# Fitting a helical minibinder to a Streptomyces thioredoxin

The target was a thioredoxin from an unclassified Streptomyces: MSTVRAITDDDFEEAVRSADRPVLVDFWAPWCGPCRAMGPILDAMAQAHEGRIDIVKVNLDESPQAAQRHGVSSIPALLLFSRGEVVTTLVGARPRTMIESAIADYL

The starting binder had 89 residues: GLSPEEEMVELQNEFIRLMLDIAARRKLLSRARVRALKAIMAQIRELFQRYEELVEEVGAENLDEEIVRRRIRRIRRLIRRLARVSREQ

The two are predicted to dock like this:
């Protein structure tokens, strides 16, 4: 909610490259039901891990280029960036415990 | 075969792949072609959106399977049209 910021193709590279912390990127669309179910989970994670990771979201309807560059072909998709490079990819809606387990080394 | 819910997810994934392919090739497409593709994409988005609104309102288990399969057939026809228009010279 307050810490899951929407970004676009225009500010994507700066958001993931310039961050001192890992950045978890949620690729989503309004017409994707499973994507909307992920929202509350990611809001809770952003609050729980404030200061340790940044969580942001990209709406594919408005900003398809980042998804193209990183080979995203289905949504929801979560990509964890560390120093501008993808270090973890999760495809499909996942419970919070699975997401946190997948990114544990970076928390 | 696939349940109606599983078919919807497959249609969403197929639509995403086409949408991203069209975006990747946009510089090769005329403005008229881009406009036509965007119109088809908007129709597809609306059908997905209305389906998700129904599921939220009444629950998936309360939807008539025939109504859902008619929606799937409409979406599939539009996705096939999107693919065809996207690849024409």
């Amino acid at each position: 909610m307050s810490t899951v910021r929407a970004i676009t193709d225009d500010d994507f590279e700066e958001a993931v490259r310039s961050a001192d912390r890992p950045v978890l990127v949620d690729f989503w669309a309004p017409w994707c039901g499973p994507c909307r179910a992920m929202g509350p989970i990611l809001d809770a994670m952003a609050q729980a891990h404030e200061g340790r990771i940044d969580i942001v979201k990209v709406n594919l309807d408005e900003s398809p280029q980042a998804a193209q560059r990183h080979g995203v072909s289905s949504i929801p998709a979560l990509l964890l960036f560390s120093r501008g490079e993808v270090v973890t990819t999760l495809v499909g809606a996942r419970p919070r415990t699975m997401i946190e387990s997948a990114i544990a080394d970076y928390l | 075969g696939l349940s109606p819910e599983e078919e919807m997810v497959e249609l969403q994934n197929e639509f995403i792949r086409l949408m991203l392919d069209i975006a990747a090739r946009r510089k090769l497409l005329s403005r008229a072609r881009v406009r036509a593709l965007k119109a088809i994409m908007a129709q597809i988005r609306e059908l997905f959106q209305r389906y998700e609104e129904l599921v939220e309102e009444v629950g998936a288990e309360n939807l008539d399977e025939e109504i859902v399969r008619r929606r799937i057939r409409r979406i599939r026809r539009l996705i096939r049209r999107l693919a065809r228009v996207s690849r024409e010279q």

The site centered on target W31, in the loop leading into the active-site motif. Binder Q12, F15 and I16 on helix 1, and R45 and F48 on helix 2, surrounded this tryptophan, and R45 also formed a salt bridge with target D61. Helix 1 covered the target's S73–I75 loop and extended over L60, P64, A67 and Q68.

All structures and effects on binding described here were computed, and none was tested experimentally. Each step mutated the working design, the best found up to that point, and was compared with it.

## Step 1: I79L

I79L left predicted binding about the same and was not kept. The position lay on binder helix 3, where neither isoleucine nor leucine made steady contact with the target.

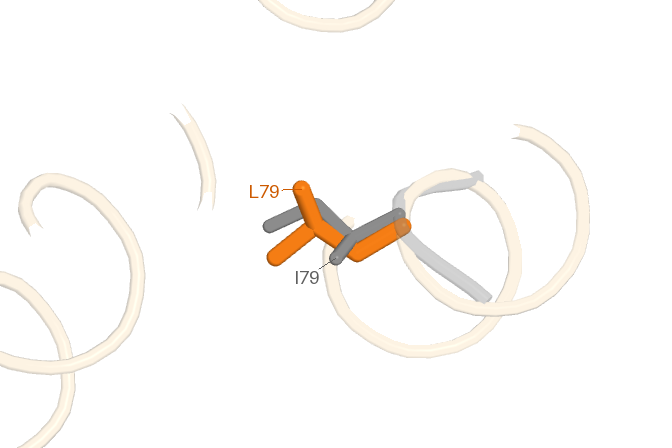
I79L with no target residue near enough to draw; close-ups show the old side chain in gray, the new in orange and target residues in blue. Dashes in these pictures mark polar contacts in a single prediction; the discussion ignores those that don't recur across predictions.

## Step 2: M19R

M19R weakened predicted binding and was set aside. On helix 1, methionine had rested against target L60. Arginine instead touched P64 and engaged target D61 through a salt bridge and a backbone hydrogen bond. The new contacts may not have repaid the cost of burying a charge, particularly as binder R45 already paired with D61.

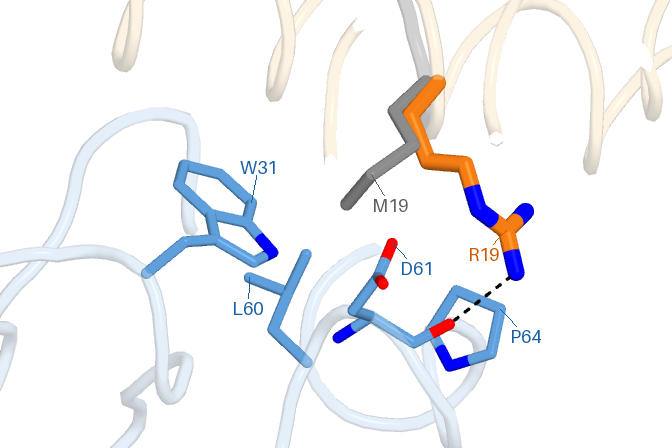
M19R with target W31, L60, D61 and P64.

## Step 3: Q12V

Q12V raised predicted affinity and entered the working design. Glutamine had touched only target W31, whereas valine also reached C32 and I75. Nearby, binder N13 gained a hydrogen bond to the target's I75 backbone, and binder I16 lost contact with S74. A compact, nonpolar side chain probably suited this hydrophobic corner better than a flexible amide.

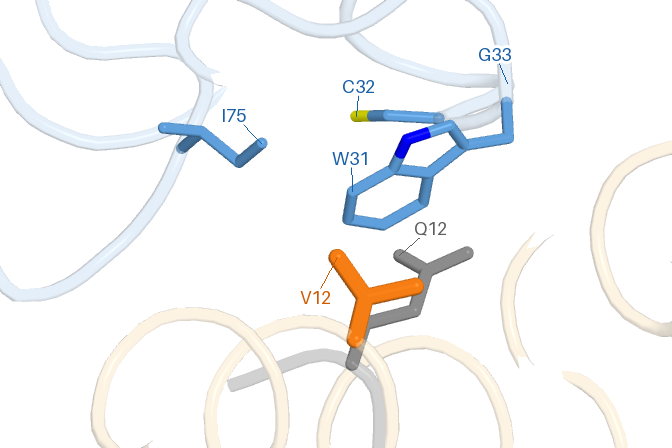
Q12V with target W31, C32, G33 and I75.

## Step 4: R45Y

With R45Y, predicted binding was far weaker, so arginine stayed. It had served two roles from helix 2, lying against target W31 and pairing with D61. Tyrosine could not supply the positive charge, a plausible cause of the loss, although the variant could not be placed reliably on the target.

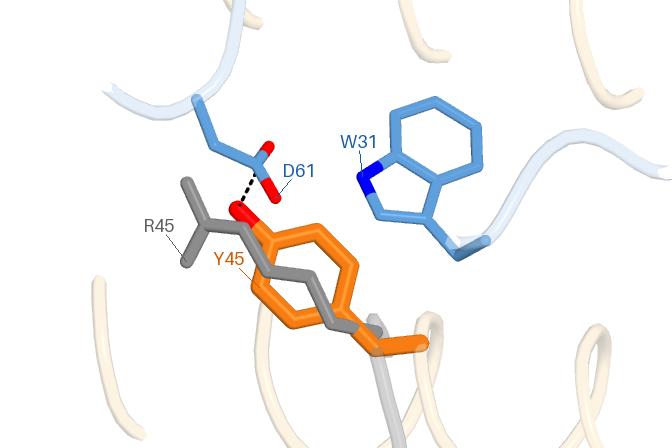
R45Y with target W31 and D61.

## Step 5: A23L and R45H

A23L with R45H scored far below the working design, and both were discarded. Binder A23 had sat against target P64, where leucine might have been crowded. Histidine, shorter than arginine and mostly neutral, was an unlikely substitute in the salt bridge to D61. The modeled arrangement was uncertain, and the two effects could not be separated.

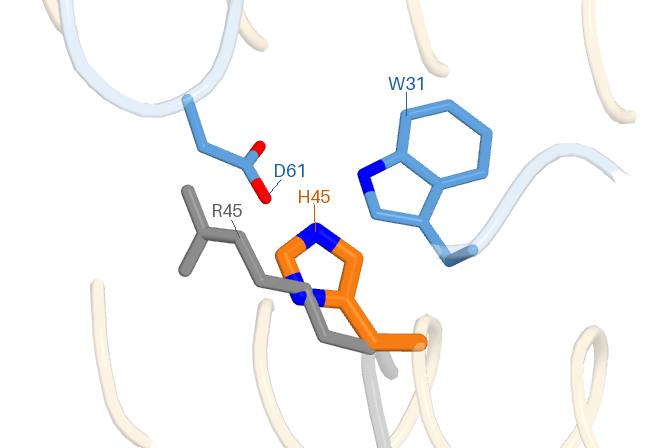
R45H with target W31 and D61.

## Step 6: M19Q

M19Q strengthened predicted binding and joined V12 in the working design. Methionine, which in this background touched target W31, gave way to a glutamine that hydrogen-bonded to target D61. Unlike the arginine of step 2, the amide offered a polar partner of about methionine's length without adding charge, which may explain the difference.

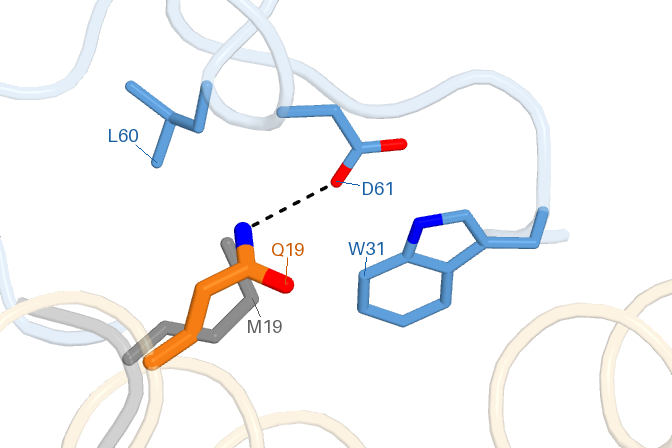
M19Q with target W31, L60 and D61.

## Step 7: R45Y and E52K

Predicted affinity was much lower with R45Y and E52K, and neither was retained. Besides removing the arginine that met target W31 and D61, the pair reversed the charge of binder E52, which had lain against target G33. No dependable binding geometry emerged. Because R45Y alone had already caused a large loss, little could be learned about the lysine.

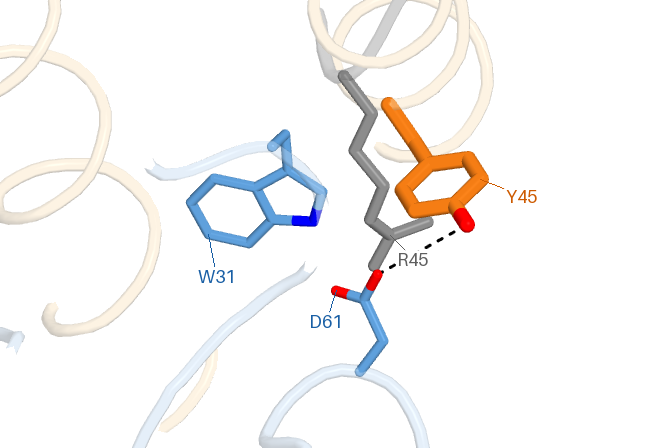
R45Y with target W31 and D61.

## Step 8: F15Y and L20Y

The combination of F15Y and L20Y scored far below the working design and was dropped. Binder F15 had packed against target W31, while L20 had covered P64, A67 and Q68 and made a backbone hydrogen bond with Q68. An added hydroxyl at 15 or a bulky ring at 20 might have disturbed this fit, but the modeled complex was too uncertain to say.

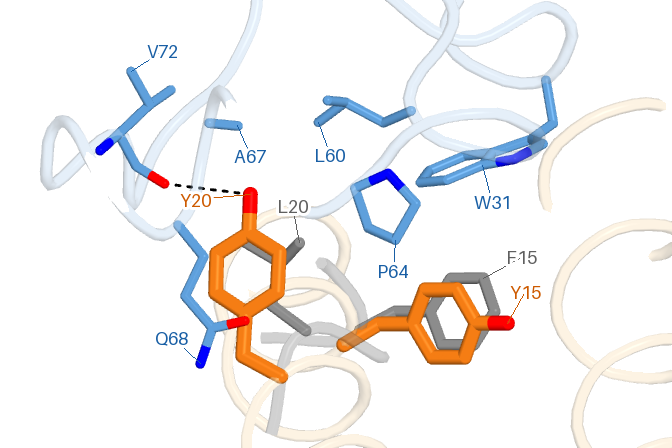
F15Y and L20Y with target W31, L60, P64, A67, Q68 and V72.

## Step 9: Q19D

Q19D made predicted binding much weaker, and glutamine remained. The hydrogen bond to target D61 was replaced by a close approach of two negative charges. Losing a donor and introducing repulsion probably both contributed.

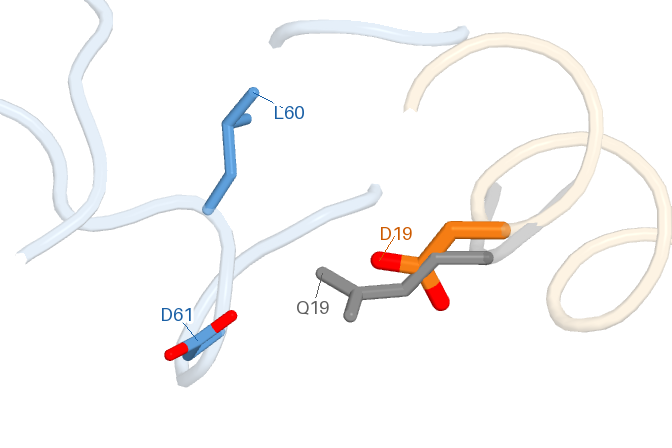
Q19D with target L60 and D61.

## Step 10: E52D

Predicted affinity was essentially unchanged by E52D, which was not adopted. Aspartate preserved the contact with target G33 and added a salt bridge to R36. Exposed ion pairs compete with water and often contribute little, which could explain why this one brought no clear gain.

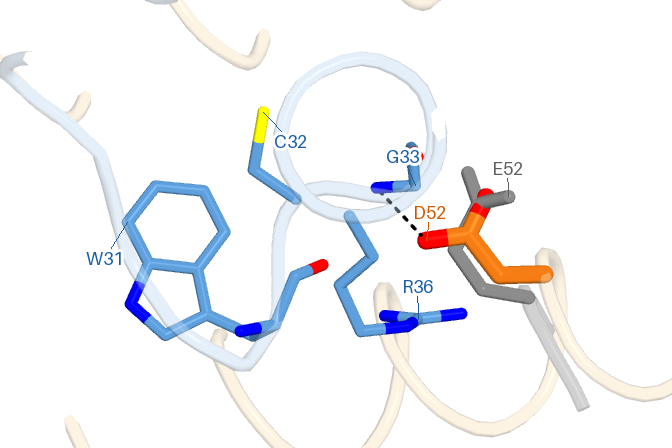
E52D with target W31, C32, G33 and R36.

## Step 11: V12F

V12F lowered predicted affinity sharply, so valine was kept. In this comparison valine touched target W31 and I75, and phenylalanine touched both as well as C32. The contacts alone did not explain the loss. Together with step 3, it suggested a space that welcomed a small hydrophobic group but accommodated a ring poorly.

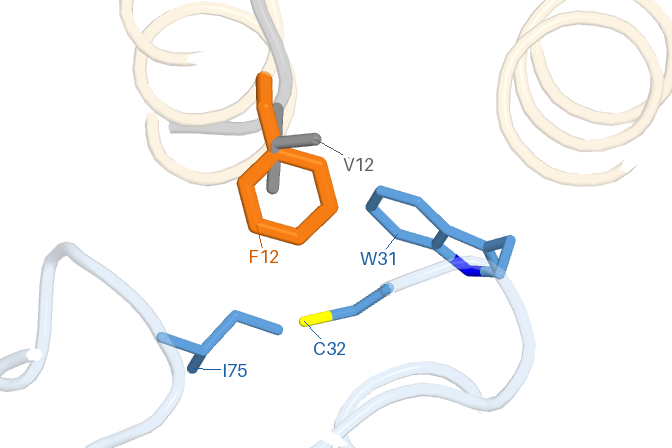
V12F with target W31, C32 and I75.

## Step 12: R45I

R45I gave far weaker predicted binding and was rejected. Isoleucine still lay against target W31, but the salt bridge to D61 vanished, as did the hydrogen bond from binder Q19. Hydrophobic contact at position 45 thus seemed insufficient, and arginine may also have helped hold D61 in place for the glutamine.

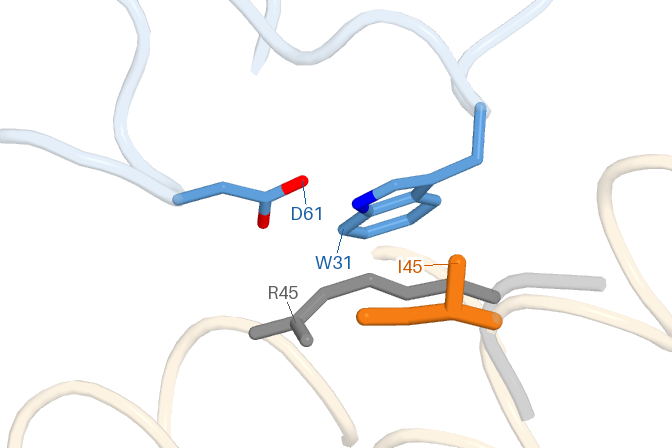
R45I with target W31 and D61.

## Step 13: R45Y

R45Y, now tested alone in the presence of Q19, scored far below the working design and was not kept. As in step 4, replacing the arginine that spanned target W31 and D61 left no trustworthy placement of the binder. Glutamine at 19 apparently could not compensate.

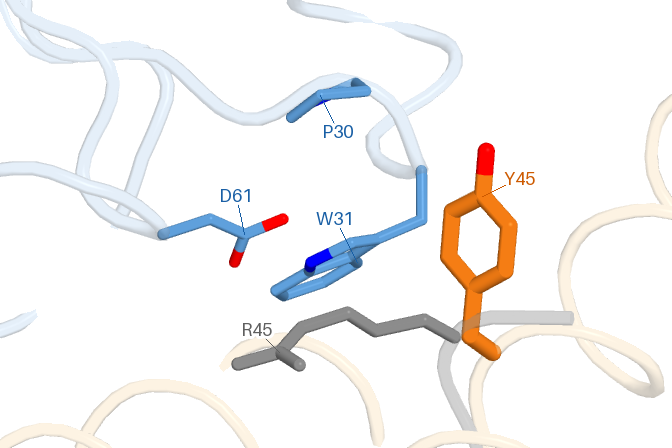
R45Y with target P30, W31 and D61.

## Step 14: F15V and L20F

F15V with L20F greatly lowered predicted affinity, and both were set aside. Valine still touched target W31, though with a smaller side chain. Phenylalanine at 20 kept the Q68 contacts but lost P64 and A67. Binder V12 gained target C32, while Q19 lost its bond to D61 and A23 left P64. Helix 1 may have shifted, but neither mutation could be singled out.

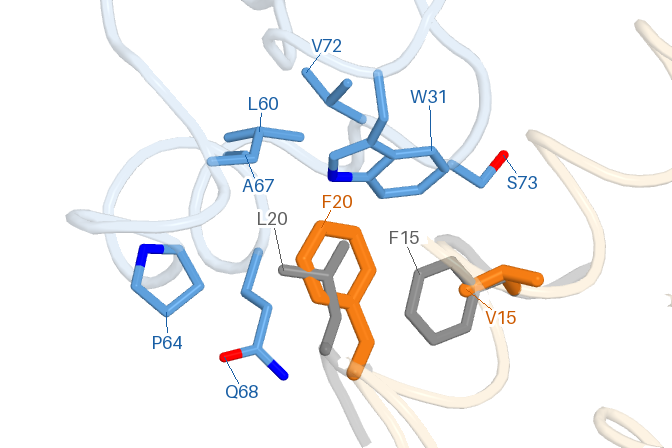
F15V and L20F with target W31, L60, P64, A67, Q68, V72 and S73.

## Step 15: F15N and E56Y

Predicted binding was much weaker after F15N and E56Y, and the pair was discarded. Asparagine replaced the ring that had met target W31, and tyrosine removed the charge through which binder E56 had paired with target R36. Either loss could have mattered, and no reliable arrangement was found to distinguish them.

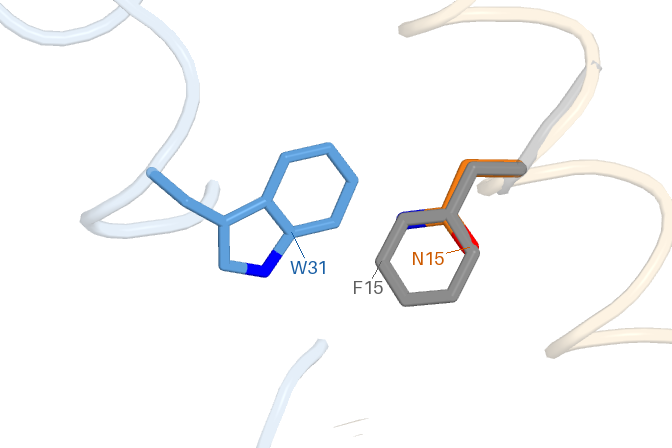
F15N with target W31.

## Step 16: Q19R

Q19R scored far below the working design, leaving glutamine in place. Arginine turned the hydrogen bond with target D61 into a salt bridge, but binder L20 lost its A67 contact and its backbone bond with Q68, and A23 lost P64. The longer, charged side chain appeared to reach D61 at the expense of neighboring packing, consistent with arginine's lower predicted affinity in step 2.

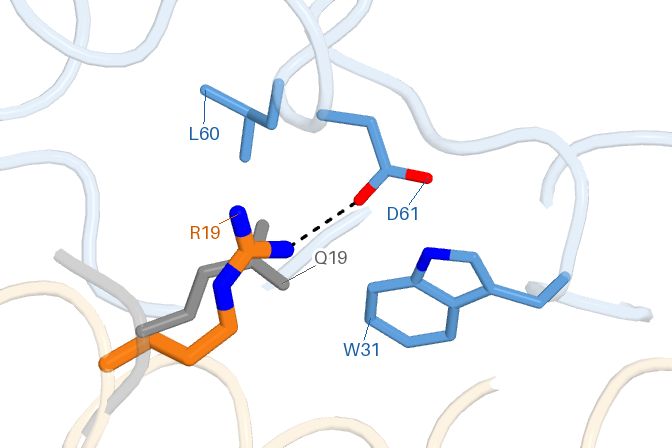
Q19R with target W31, L60 and D61.

## Step 17: E7Q and Q49Y

E7Q with Q49Y strengthened predicted binding, and both were carried forward. Position 7 on helix 1 made no steady target contact before or after. On helix 2, Q49 had only grazed target W31, whereas tyrosine packed against both P30 and W31; binder V12 also regained C32. Aromatic rings pack well against proline and tryptophan, making Y49 the likelier contributor, but neither mutation was tested alone.

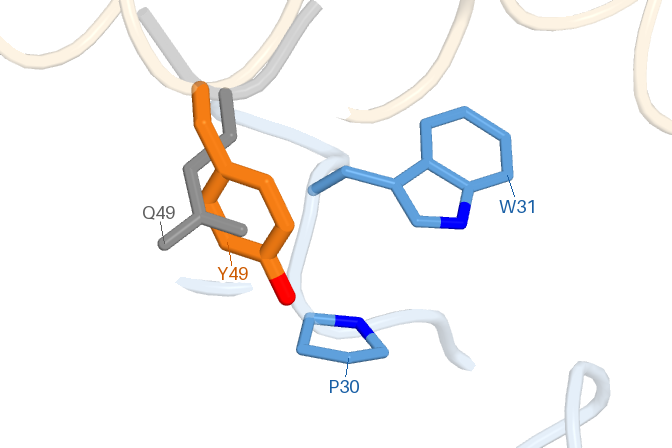
Q49Y with target P30 and W31.

## The resulting design

The best design carried E7Q, Q12V, M19Q and Q49Y: GLSPEEQMVELVNEFIRLQLDIAARRKLLSRARVRALKAIMAQIRELFYRYEELVEEVGAENLDEEIVRRRIRRIRRLIRRLARVSREQ

Its predicted binding was far stronger than that of the starting binder, and its interface was modeled with confidence.

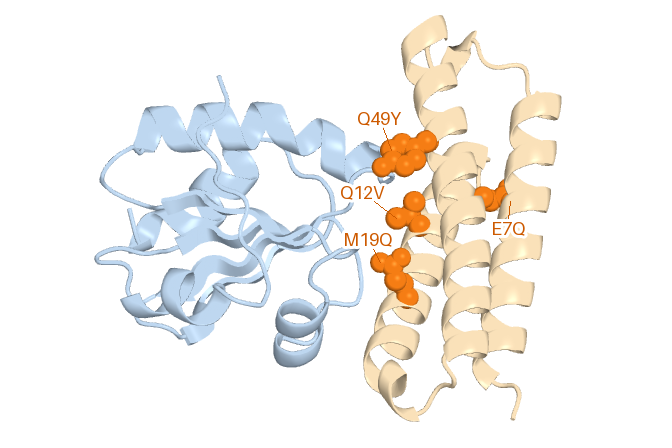
The final complex, with the target in pale blue, the binder in pale orange and side chains differing from the start as orange spheres.

## What the predictions favored

The predictions favored enclosing target W31 with binder V12, F15, I16, R45, F48 and Y49. Position 12 suited a small hydrophobic residue. An aromatic residue at 49 extended the packing to target P30, although its benefit was seen only alongside E7Q.

Target D61 was best served by arginine at binder position 45 and neutral glutamine at 19. Every replacement tried at 45 came with much weaker predicted binding, and both arginine and aspartate were disfavored at 19.

Binder L20 and A23 fitted against the target helix around P64, while N13 and R17 met the S73–I75 loop. At the edge, position 52 accepted either acidic residue, and E56 paired with target R36.

The changes to avoid were removing R45, placing a charge at 19 and putting a large ring at 12. Replacing F15 or enlarging L20 or A23 also looked unfavorable, though that evidence came only from paired mutations.